# A nanobody against dipeptidase E

The surface that this nanobody covers on dipeptidase E from Agrococcus has an aromatic helical patch, a recess lined by glycine, leucine and serine, and loops rich in aspartate. Every structure and outcome described here is a computed prediction, and none rests on a binding measurement.

Target sequence: MRFLLTSSGVTNASIRSALERLLPRPIAECSALVIPTAGHWFDASIASNLLTDARGGQMTTLGWRSIGVLELTALPTIPEDAWLPRLRETDVLLVGGGDPTYLAGWMRRSGFVDALPTLGDDLVYVGLSAGSQAVGASLGLSYNDRDLDPTGPEAPLGLVDLAPYPHLEDPDMDDTRIDAIRAWARDVPCDAYAIDDATAIVVDGDAVEVVSEGRWERIPA

Starting nanobody: QVQLVESGGGLVQAGGSLRLSCAASGSGFDSYVPGWYRQAPGKQRELVATINSGGETKYADSVKGRFTISRDNAKNTVYLQMNSLKPEDTAVYYCRHIYGYDFREKKYWGQGTQVTVSS

Here is the predicted structure of the unmutated complex.
């Protein structure tokens, strides 16, 4: 699995070029599955905005050959043969934002984590906000002031050996100032990456590359 | 645009009960994730309980089975029923609402209400 970990999706030409380099074919020849689950912790409109690309140009309106939905909360209620073959055959996962602990929990409860060893090395995972955080190595000691068990069912999956922190210096979010992120990173046992909405992290095997038209900072472990 | 007002705090003997209320002004209460937080003297603020728009709850381990969070969307109000109170529950209790939008979060805090549990 190859990763494109974004703060707010494919917001510029540099991030789009990074996505196109990861794909085996042009976007118009690739199939995608959207995972909207993270948004359900807050409100259905977050998932709806993702699916309809109501903000434009983030992930779903890039010109994919086909777009399906993989709703993790539904998977335990349908036969595995109805969804697992589509997950194995897709070129791309488009994983939306919301609450990263809720998303990580449903990735485990749904059988998505159990399916991971069966997925191809060429599958591209595109994360947006919480979708980028859920596959990281750590969320720190707490999330939204709730203590987080690093071995518990809501801990991030550890599919990449770094901790992305999205929305760097967002004026509406007090915890995204660089000094707040550095303080948070003191309890993070891996490299942390503070990234703004114009920045993405490419992870391909052991290779880590930051693609940016904005601001970012790597905070070593 | 959101104002939060806590009420129902006070002094109670150990083993007693209190019910905290947090009334929200403004629109869109259905889209918020309310929560109760507390801060004891010399300690960091901690989550007590939270409830999402679908009614899913999370509790701190120290309060499970004793405290119950609920919401009344018609009244724009979240409640914390606190039973079997202990001196260790003494703190200022804060209401906080998290509004998730555009994959971001905005947090609104109340001013707090004192709960004191005497032995």
């Amino acid at each position: 699995m190859r990763f494109l970990l974004t703060s707010s999706g494919v917001t510029n030409a540099s991030i789009r070029s990074a996505l196109e380099r990861l794909l085996p074919r042009p976007i118009a020849e690739c199939s995608a599955l959207v995972i909207p689950t993270a948004g359900h912790w807050f409100d259905a409109s977050i998932a709806s905005n993702l699916l309809t690309d109501a903000r434009g140009g983030q992930m779903t309106t890039l010109g994919w050959r086909s777009i399906g939905v993989l709703e993790l909360t539904a998977l335990p209620t349908i036969p595995e043969d109805a969804w697992l073959p589509r997950l194995r055959e897709t070129d791309v996962l488009l994983v939306g934002g919301g609450d990263p602990t809720y998303l990580a929990g449903w990735m485990r409860r749904s059988g998505f984590v159990d399916a991971l060893p069966t997925l191809g090395d060429d599958l591209v995972y595109v994360g947006l906000s919480a979708g980028s955080q859920a596959v990281g190595a750590s969320l720190g000691l707490s999330y939204n002031d709730r203590d987080l068990d690093p071995t518990g069912p809501e801990a991030p999956l550890g599919l990449v050996d770094l901790a992305p922190y999205p929305h760097l210096e967002d004026p509406d979010m007090d915890d995204t100032r660089i000094d707040a992120i550095r303080a948070w990173a003191r309890d993070v046992p891996c490299d942390a990456y503070a990234i703004d909405d114009a920045t993405a992290i490419v992870v391909d095997g052991d290779a880590v590359e930051v693609v940016s038209e904005g601001r970012w900072e790597r905070i070593p472990a | 645009q959101v104002q939060l007002v806590e009420s129902g705090g006070g002094l109670v003997q150990a083993g007693g009960s209190l019910r905290l209320s947090c009334a929200a002004s403004g629109s869109g209460f259905d889209s918020y994730v309310p929560g109760w937080y507390r801060q004891a003297p010399g300690k960091q603020r901690e989550l007590v309980a939270t409830i999402n728009s679908g009614g899913e709850t999370k509790y701190a381990d120290s309060v499970k089975g004793r405290f119950t969070i609920s919401r009344d969307n018609a009244k724009n109000t979240v409640y914390l029923q606190m039973n079997s109170l202990k001196p260790e529950d003494t703190a200022v209790y804060y209401c906080r609402h998290i509004y998730g939008y555009d994959f971001r979060e905005k947090k609104y805090w109340g001013q707090g209400t004192q709960v004191t549990v005497s032995s």

Residues are numbered sequentially along each chain, without an antibody scheme. At the start, the binder's CDR1 and CDR2 gather around the target's Trp41 and Phe42, while CDR3 reaches the recess at Gly97, Leu128 and Ser129 and the neighbouring loops. Each variant makes substitutions in the incumbent, the best binder design so far, and is compared with it.

## 1. E56M+D102Q+K107H

Glu56 in CDR2 rests against the target's Trp41. In CDR3, Asp102 forms a salt bridge with target Arg55, while Lys107 pairs with Asp175 and hydrogen-bonds to Asn144.

The result is a large predicted loss, with no reliable placement of the nanobody. Removing charge from the CDR3 ion pairs is a plausible cause, but the substitutions cannot be judged separately.

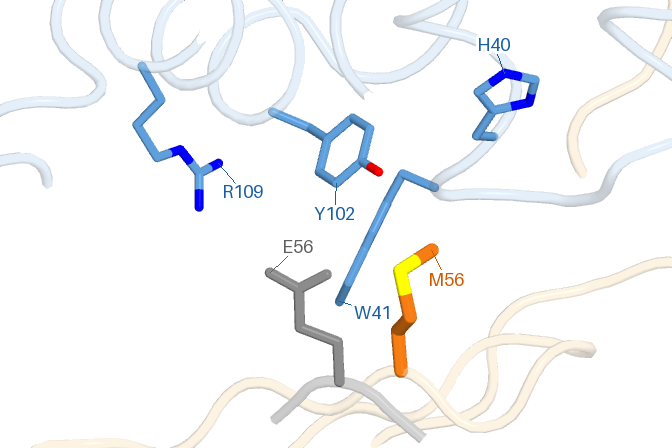
E56M beside target His40, Trp41 and Tyr102, with the old side chain in gray, the new one in orange and target residues in blue. Each close-up shows one of several predicted models, with close polar atoms joined by dashes; the text goes by what most predictions agree on, which may be fewer bonds.

## 2. D102I

Binder Asp102, which lies against the target's Arg55 and pairs with its charge, becomes isoleucine.

Predicted binding is far weaker, and no trustworthy complex emerges. Isoleucine cannot compensate the charge of a guanidinium group, so the salt bridge probably matters, although a β-branched residue may also disturb the loop.

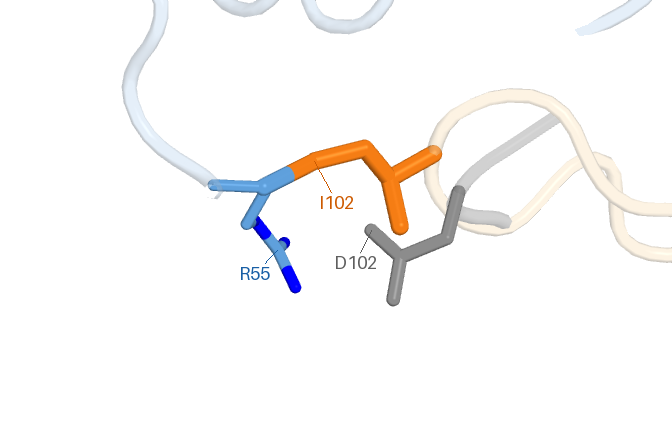
D102I next to target Arg55.

## 3. R96N+Y101K

At the base of CDR3, Arg96 pairs with the target's Asp145 and hydrogen-bonds to the backbone of Asn144. Binder Tyr101 makes a hydrogen bond to target Asp172.

Replacing both brings a large predicted loss and leaves the binding geometry uncertain. Asparagine is short and neutral, and presumably cannot hold Asp145 as arginine does; the lysine's share is unknown.

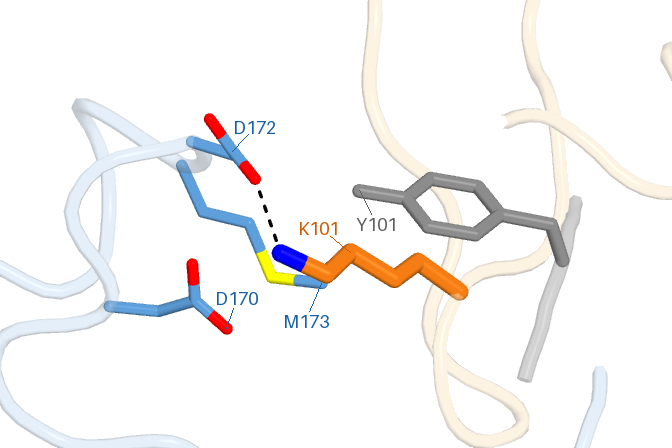
Y101K with target Asp170, Asp172 and Met173.

## 4. Y101R+R104N+E105V

Besides Tyr101, the partner of target Asp172, this variant alters Arg104, which lies along the target's His167 and Met173 and bridges to Asp170 and Asp197. It also replaces Glu105, which touches target Phe42 and hydrogen-bonds to Tyr143 and Asn144, close to the like charge of Asp99.

Binding is predicted to be much weaker, and the new contacts cannot be assigned. The loss of a cation between Asp170 and Asp197 is one reasonable explanation among several.

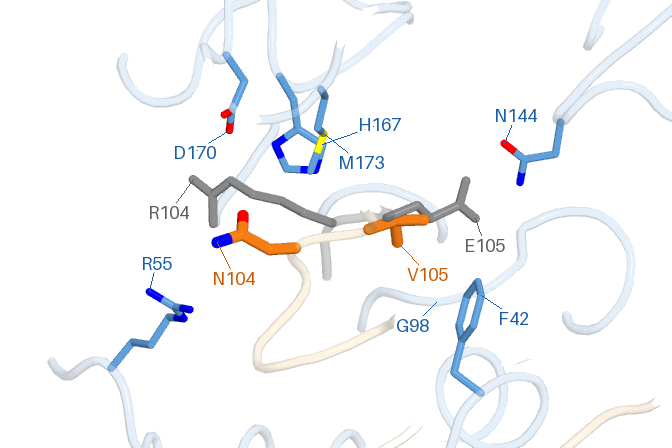
R104N and E105V among target Phe42, Asn144, His167, Asp170 and Met173.

## 5. F103R

Phe103 of CDR3 fills the recess, touching the target's Ile46, Leu50, Gly97 and Leu128, while its backbone hydrogen-bonds to Ser129 and His167.

Arginine here causes a large predicted loss, and the nanobody has no well-defined position. The likely difficulty is the cost of stripping water from a charged group in a largely nonpolar site.

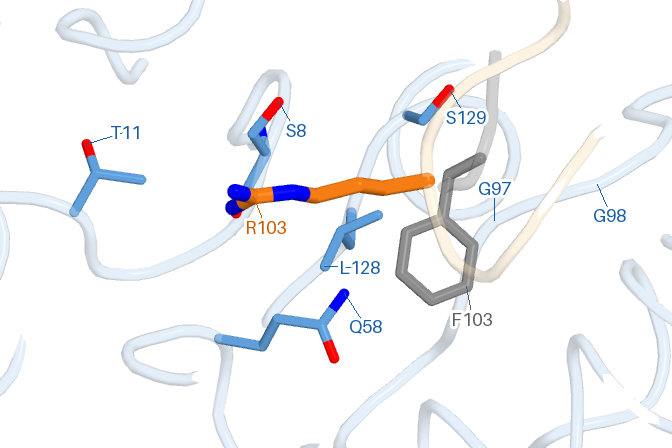
F103R near target Gly97, Gly98, Leu128 and Ser129.

## 6. F103V+K107R

Valine replaces the binder's ring in the recess, and arginine replaces the lysine that engages target Asn144 and Asp175.

This pair gives far weaker predicted binding, without a dependable model of the complex. Since position 107 keeps its charge, suspicion falls on the smaller side chain at 103, though arginine's different shape may contribute.

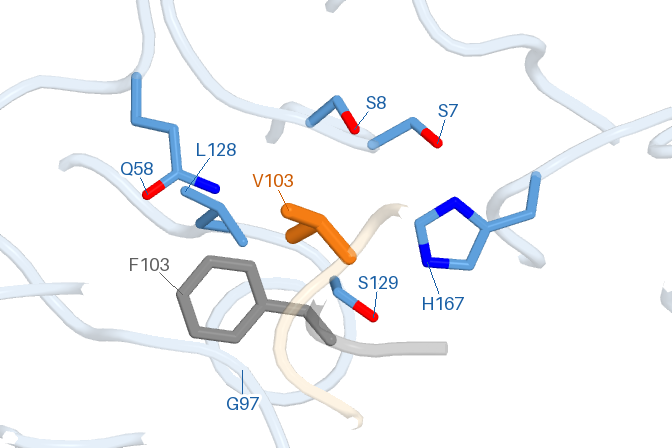
F103V with target Gly97, Leu128, Ser129 and His167.

## 7. I98Y+Y101R

Ile98 of CDR3 sits against the target's Phe42 and Asn144, and Tyr101 hydrogen-bonds to target Asp172.

A large predicted loss follows, so the starting design remains the incumbent. With no credible bound arrangement, the cause stays open: tyrosine may crowd position 98, or arginine may suit position 101 poorly.

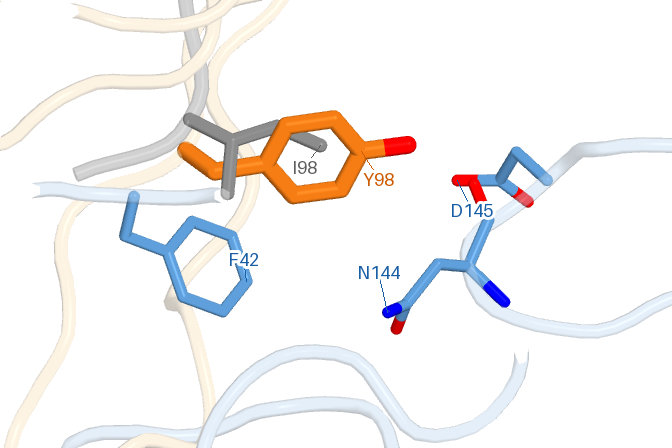
I98Y beside target Phe42, Asn144 and Asp145.

## 8. G100N+E105K

Gly100 of CDR3 only grazes the target's Phe42 and Ile46. Glu105 touches target Phe42 and hydrogen-bonds to Tyr143 and Asn144, with Asp99 nearby.

Predicted binding is stronger, and the variant becomes the incumbent. Asn100 now lies against Phe42 and Ile46, while Lys105 contacts Phe42 and Asn144 and hydrogen-bonds to the backbone of target Gly98. Elsewhere in the binder, Lys107 gains a salt bridge to Asp145, whereas Tyr37 loses its hydrogen bond to Asn144 and Ile98 its contact with that residue. Better filling at 100 and relief of charge repulsion at 105 could each explain the gain.

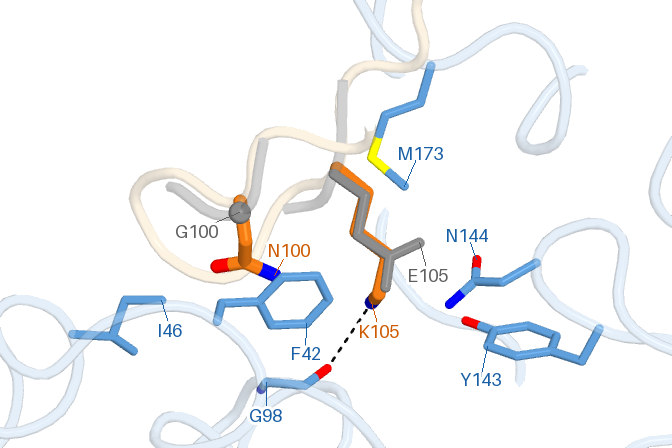
E105K and G100N with target Phe42, Ile46, Gly98 and Asn144.

## 9. F103V

Valine alone now replaces binder Phe103, whose ring still reaches the target's Ile46, Leu50, Gly97 and Leu128.

The outcome is a predicted loss. Valine touches Gly97, Leu128 and Ser129 but falls short of Ile46 and Leu50. The backbone hydrogen bonds to Ser129 and His167 disappear, as does the bond from binder Lys105 to Gly98. A small hydrophobic group seems insufficient to seat the loop.

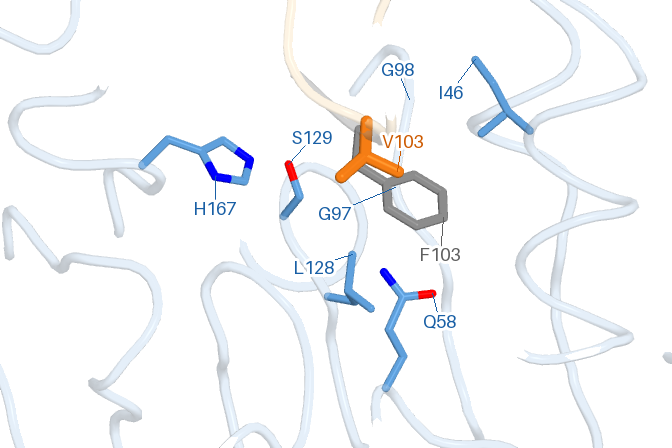
F103V among target Ile46, Gly97, Leu128, Ser129 and His167.

## 10. N100A+K105P+K107H

In the incumbent, Asn100 covers target Phe42 and Ile46, Lys105 bonds to the Gly98 backbone, and Lys107 pairs with Asp145 and Asp175.

Changing all three makes predicted binding far weaker, with no settled orientation on the target. Alanine offers less surface, proline constrains the backbone and histidine is mostly neutral; any of these might be responsible.

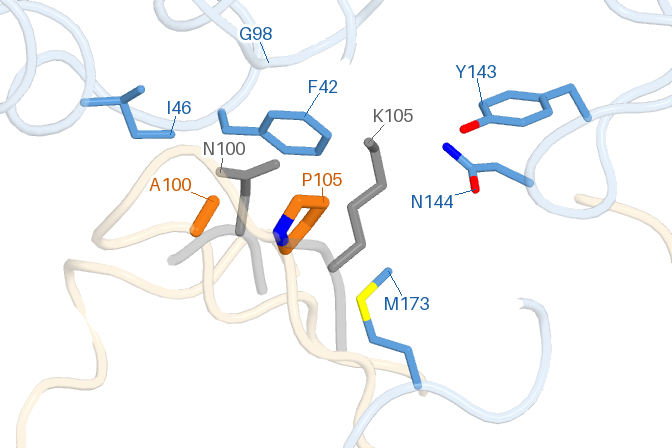
K105P and N100A near target Phe42, Ile46, Gly98 and Asn144.

## 11. Y101K+F103T

Binder Tyr101 at this stage just brushes the target's Arg55, while Phe103 occupies the recess.

The variant shows a predicted loss and is set aside. Lys101 finds no lasting partner, and Thr103 makes only marginal contact with target His167. Neighbouring binder residues also let go: Arg104 of His167, Lys105 of Asn144, and Lys106 of its salt bridge to Asp172. An emptied recess would agree with variant 9, although the threonine's effect is not isolated.

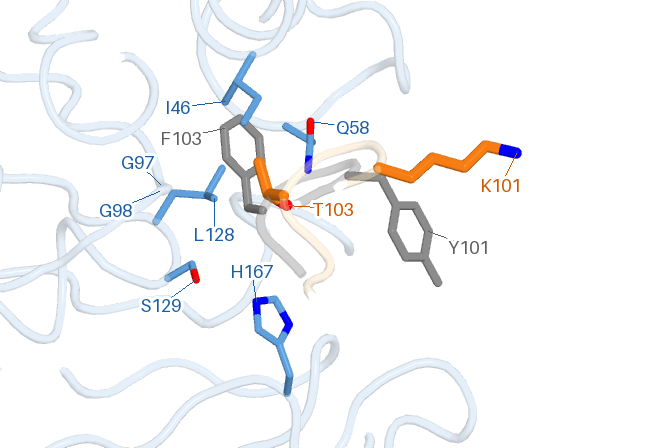
F103T and Y101K with target Ile46, Gly97, Leu128 and His167.

## 12. K58R

Lys58 in CDR2 leans on the target's Trp41 and pairs with Glu154, near the positive charge of Arg146.

Arginine yields a predicted gain and is carried forward. It keeps the Trp41 contact, exchanges Glu154 for a salt bridge with Asp99, hydrogen-bonds to Thr101 and lies against Arg146 despite their like charges. Since the net charge is unchanged, the benefit probably comes from the reach and flat, hydrogen-bonding shape of the guanidinium group.

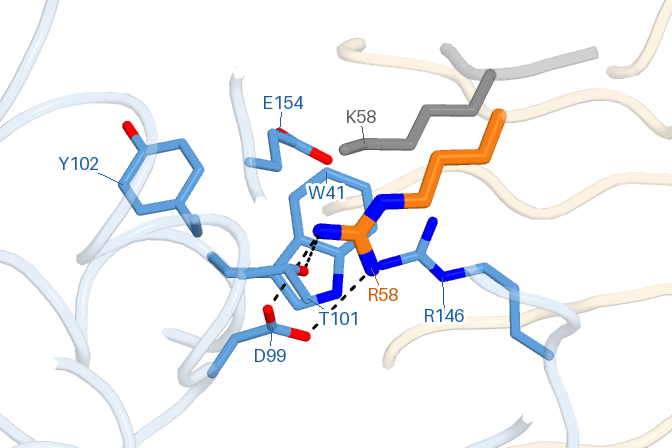
K58R among target Trp41, Asp99, Thr101, Arg146 and Glu154.

## 13. S53R+K105H

Ser53 in CDR2 hydrogen-bonds to the backbone of target Phe42. Lys105 in CDR3 contacts the target's Phe42, Asn144 and Gly98.

Binding is predicted to be stronger, and both substitutions enter the incumbent. Arg53 trades the backbone bond for a salt bridge with target Asp43. His105 leaves the lysine's partners to rest on Met173, and binder Trp109 regains a contact with Asp145 that lapsed in variant 12. The new ion pair is an attractive explanation, but its contribution cannot be separated from the histidine's.

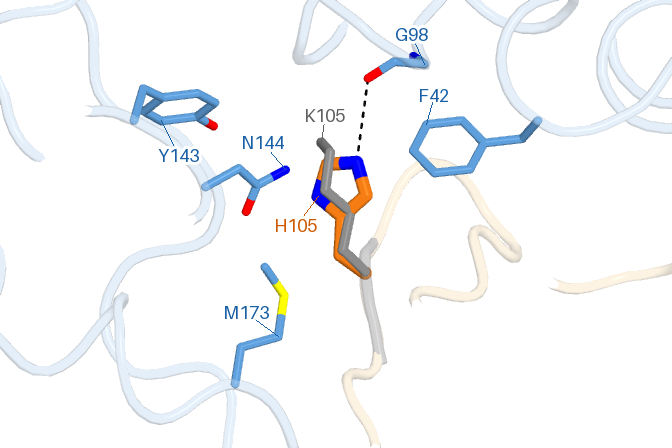
K105H with target Phe42, Gly98, Asn144 and Met173.

## 14. D30Y+N52M+Y101W

Asp30 in CDR1 scarcely reaches target Asp43. Asn52 in CDR2 touches Trp41 and hydrogen-bonds to its backbone, and Tyr101 in CDR3 is again bonded to Asp172.

The predicted loss is large, and the complex cannot be modelled with confidence. Methionine cannot reproduce asparagine's hydrogen bond, which may matter, as may the added bulk at 30 and 101.

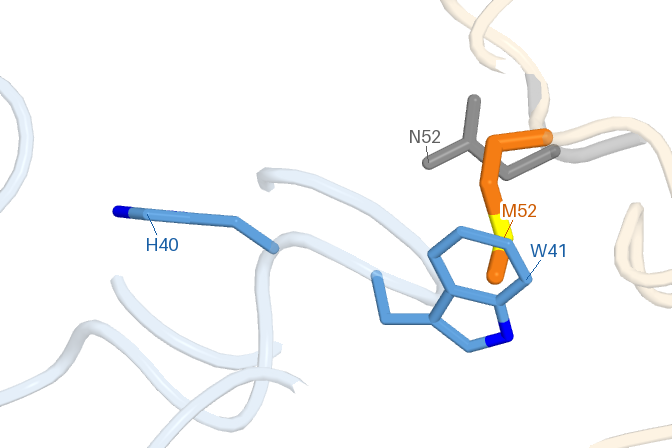
N52M beside target His40 and Trp41, with the variant laid onto the earlier design's pose.

## 15. I98T+F103Y+R104K

Within CDR3, Ile98 once more touches both Phe42 and Asn144 of the target, Phe103 fills the recess, and Arg104 bridges to Asp170 and Asp197.

Together the substitutions give a predicted gain and a new incumbent. Lys104 preserves the salt bridges and the contacts with His167 and Met173. Tyr103 lies against Gly97, Leu128 and Ser129, but without the former backbone bonds or the contacts with Ile46 and Leu50. Thr98 has no persistent partner, and binder Arg96 gains a hydrogen bond to Asn144. The contacts do not readily explain the gain, though they suggest that a ring at 103 and a cation at 104 preserve what these sites need.

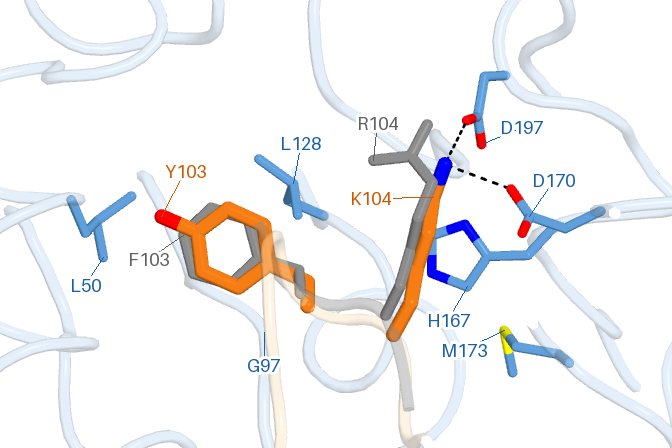
F103Y and R104K with target Gly97, Leu128, His167, Asp170 and Asp197.

## The resulting design

Variant 15 is the best design overall, carrying S53R+K58R+I98T+G100N+F103Y+R104K+E105H. Its predicted binding is far stronger than that of the start, and its interface is modelled with confidence.

Final nanobody: QVQLVESGGGLVQAGGSLRLSCAASGSGFDSYVPGWYRQAPGKQRELVATINRGGETRYADSVKGRFTISRDNAKNTVYLQMNSLKPEDTAVYYCRHTYNYDYKHKKYWGQGTQVTVSS

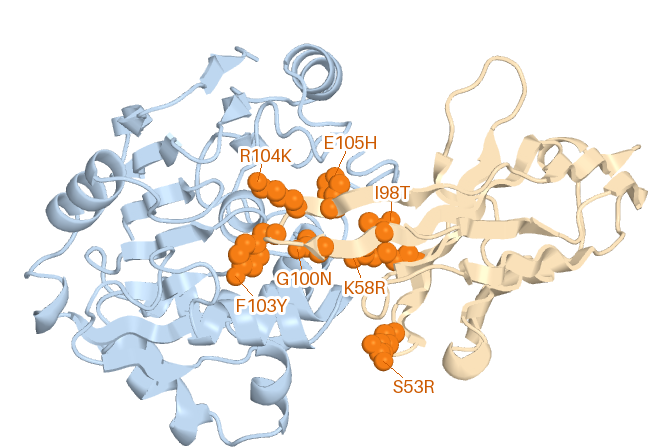
The whole final complex, with the target in pale blue, the binder in pale orange and side chains that differ from the start as orange spheres.

## What the target asks of a binder

The predictions favor an aromatic ring at binder position 103, in the recess by target Gly97 and Leu128, supported by cations that face the target's aspartates. Binder Arg53 meets Asp43, Arg58 meets Asp99, Arg96 meets Asp145, Lys104 meets Asp170 and Asp197, and Lys107 meets Asp145 and Asp175. Of the retained substitutions, only K58R is shown to help on its own. At position 102 the charges reverse, and aspartate suits the target's Arg55.

The favored designs also cover target Trp41 and Phe42 with binder Val33, Asn52 and Asn100, and carry lysine or histidine at 105 in place of an acid near Asp99. The clearest things to avoid are arginine or a small side chain at 103 and isoleucine in place of the acid at 102. Variants that neutralize 96, 104 or 107, or replace Tyr101, also show predicted losses, but always alongside other substitutions, so those cautions are less certain.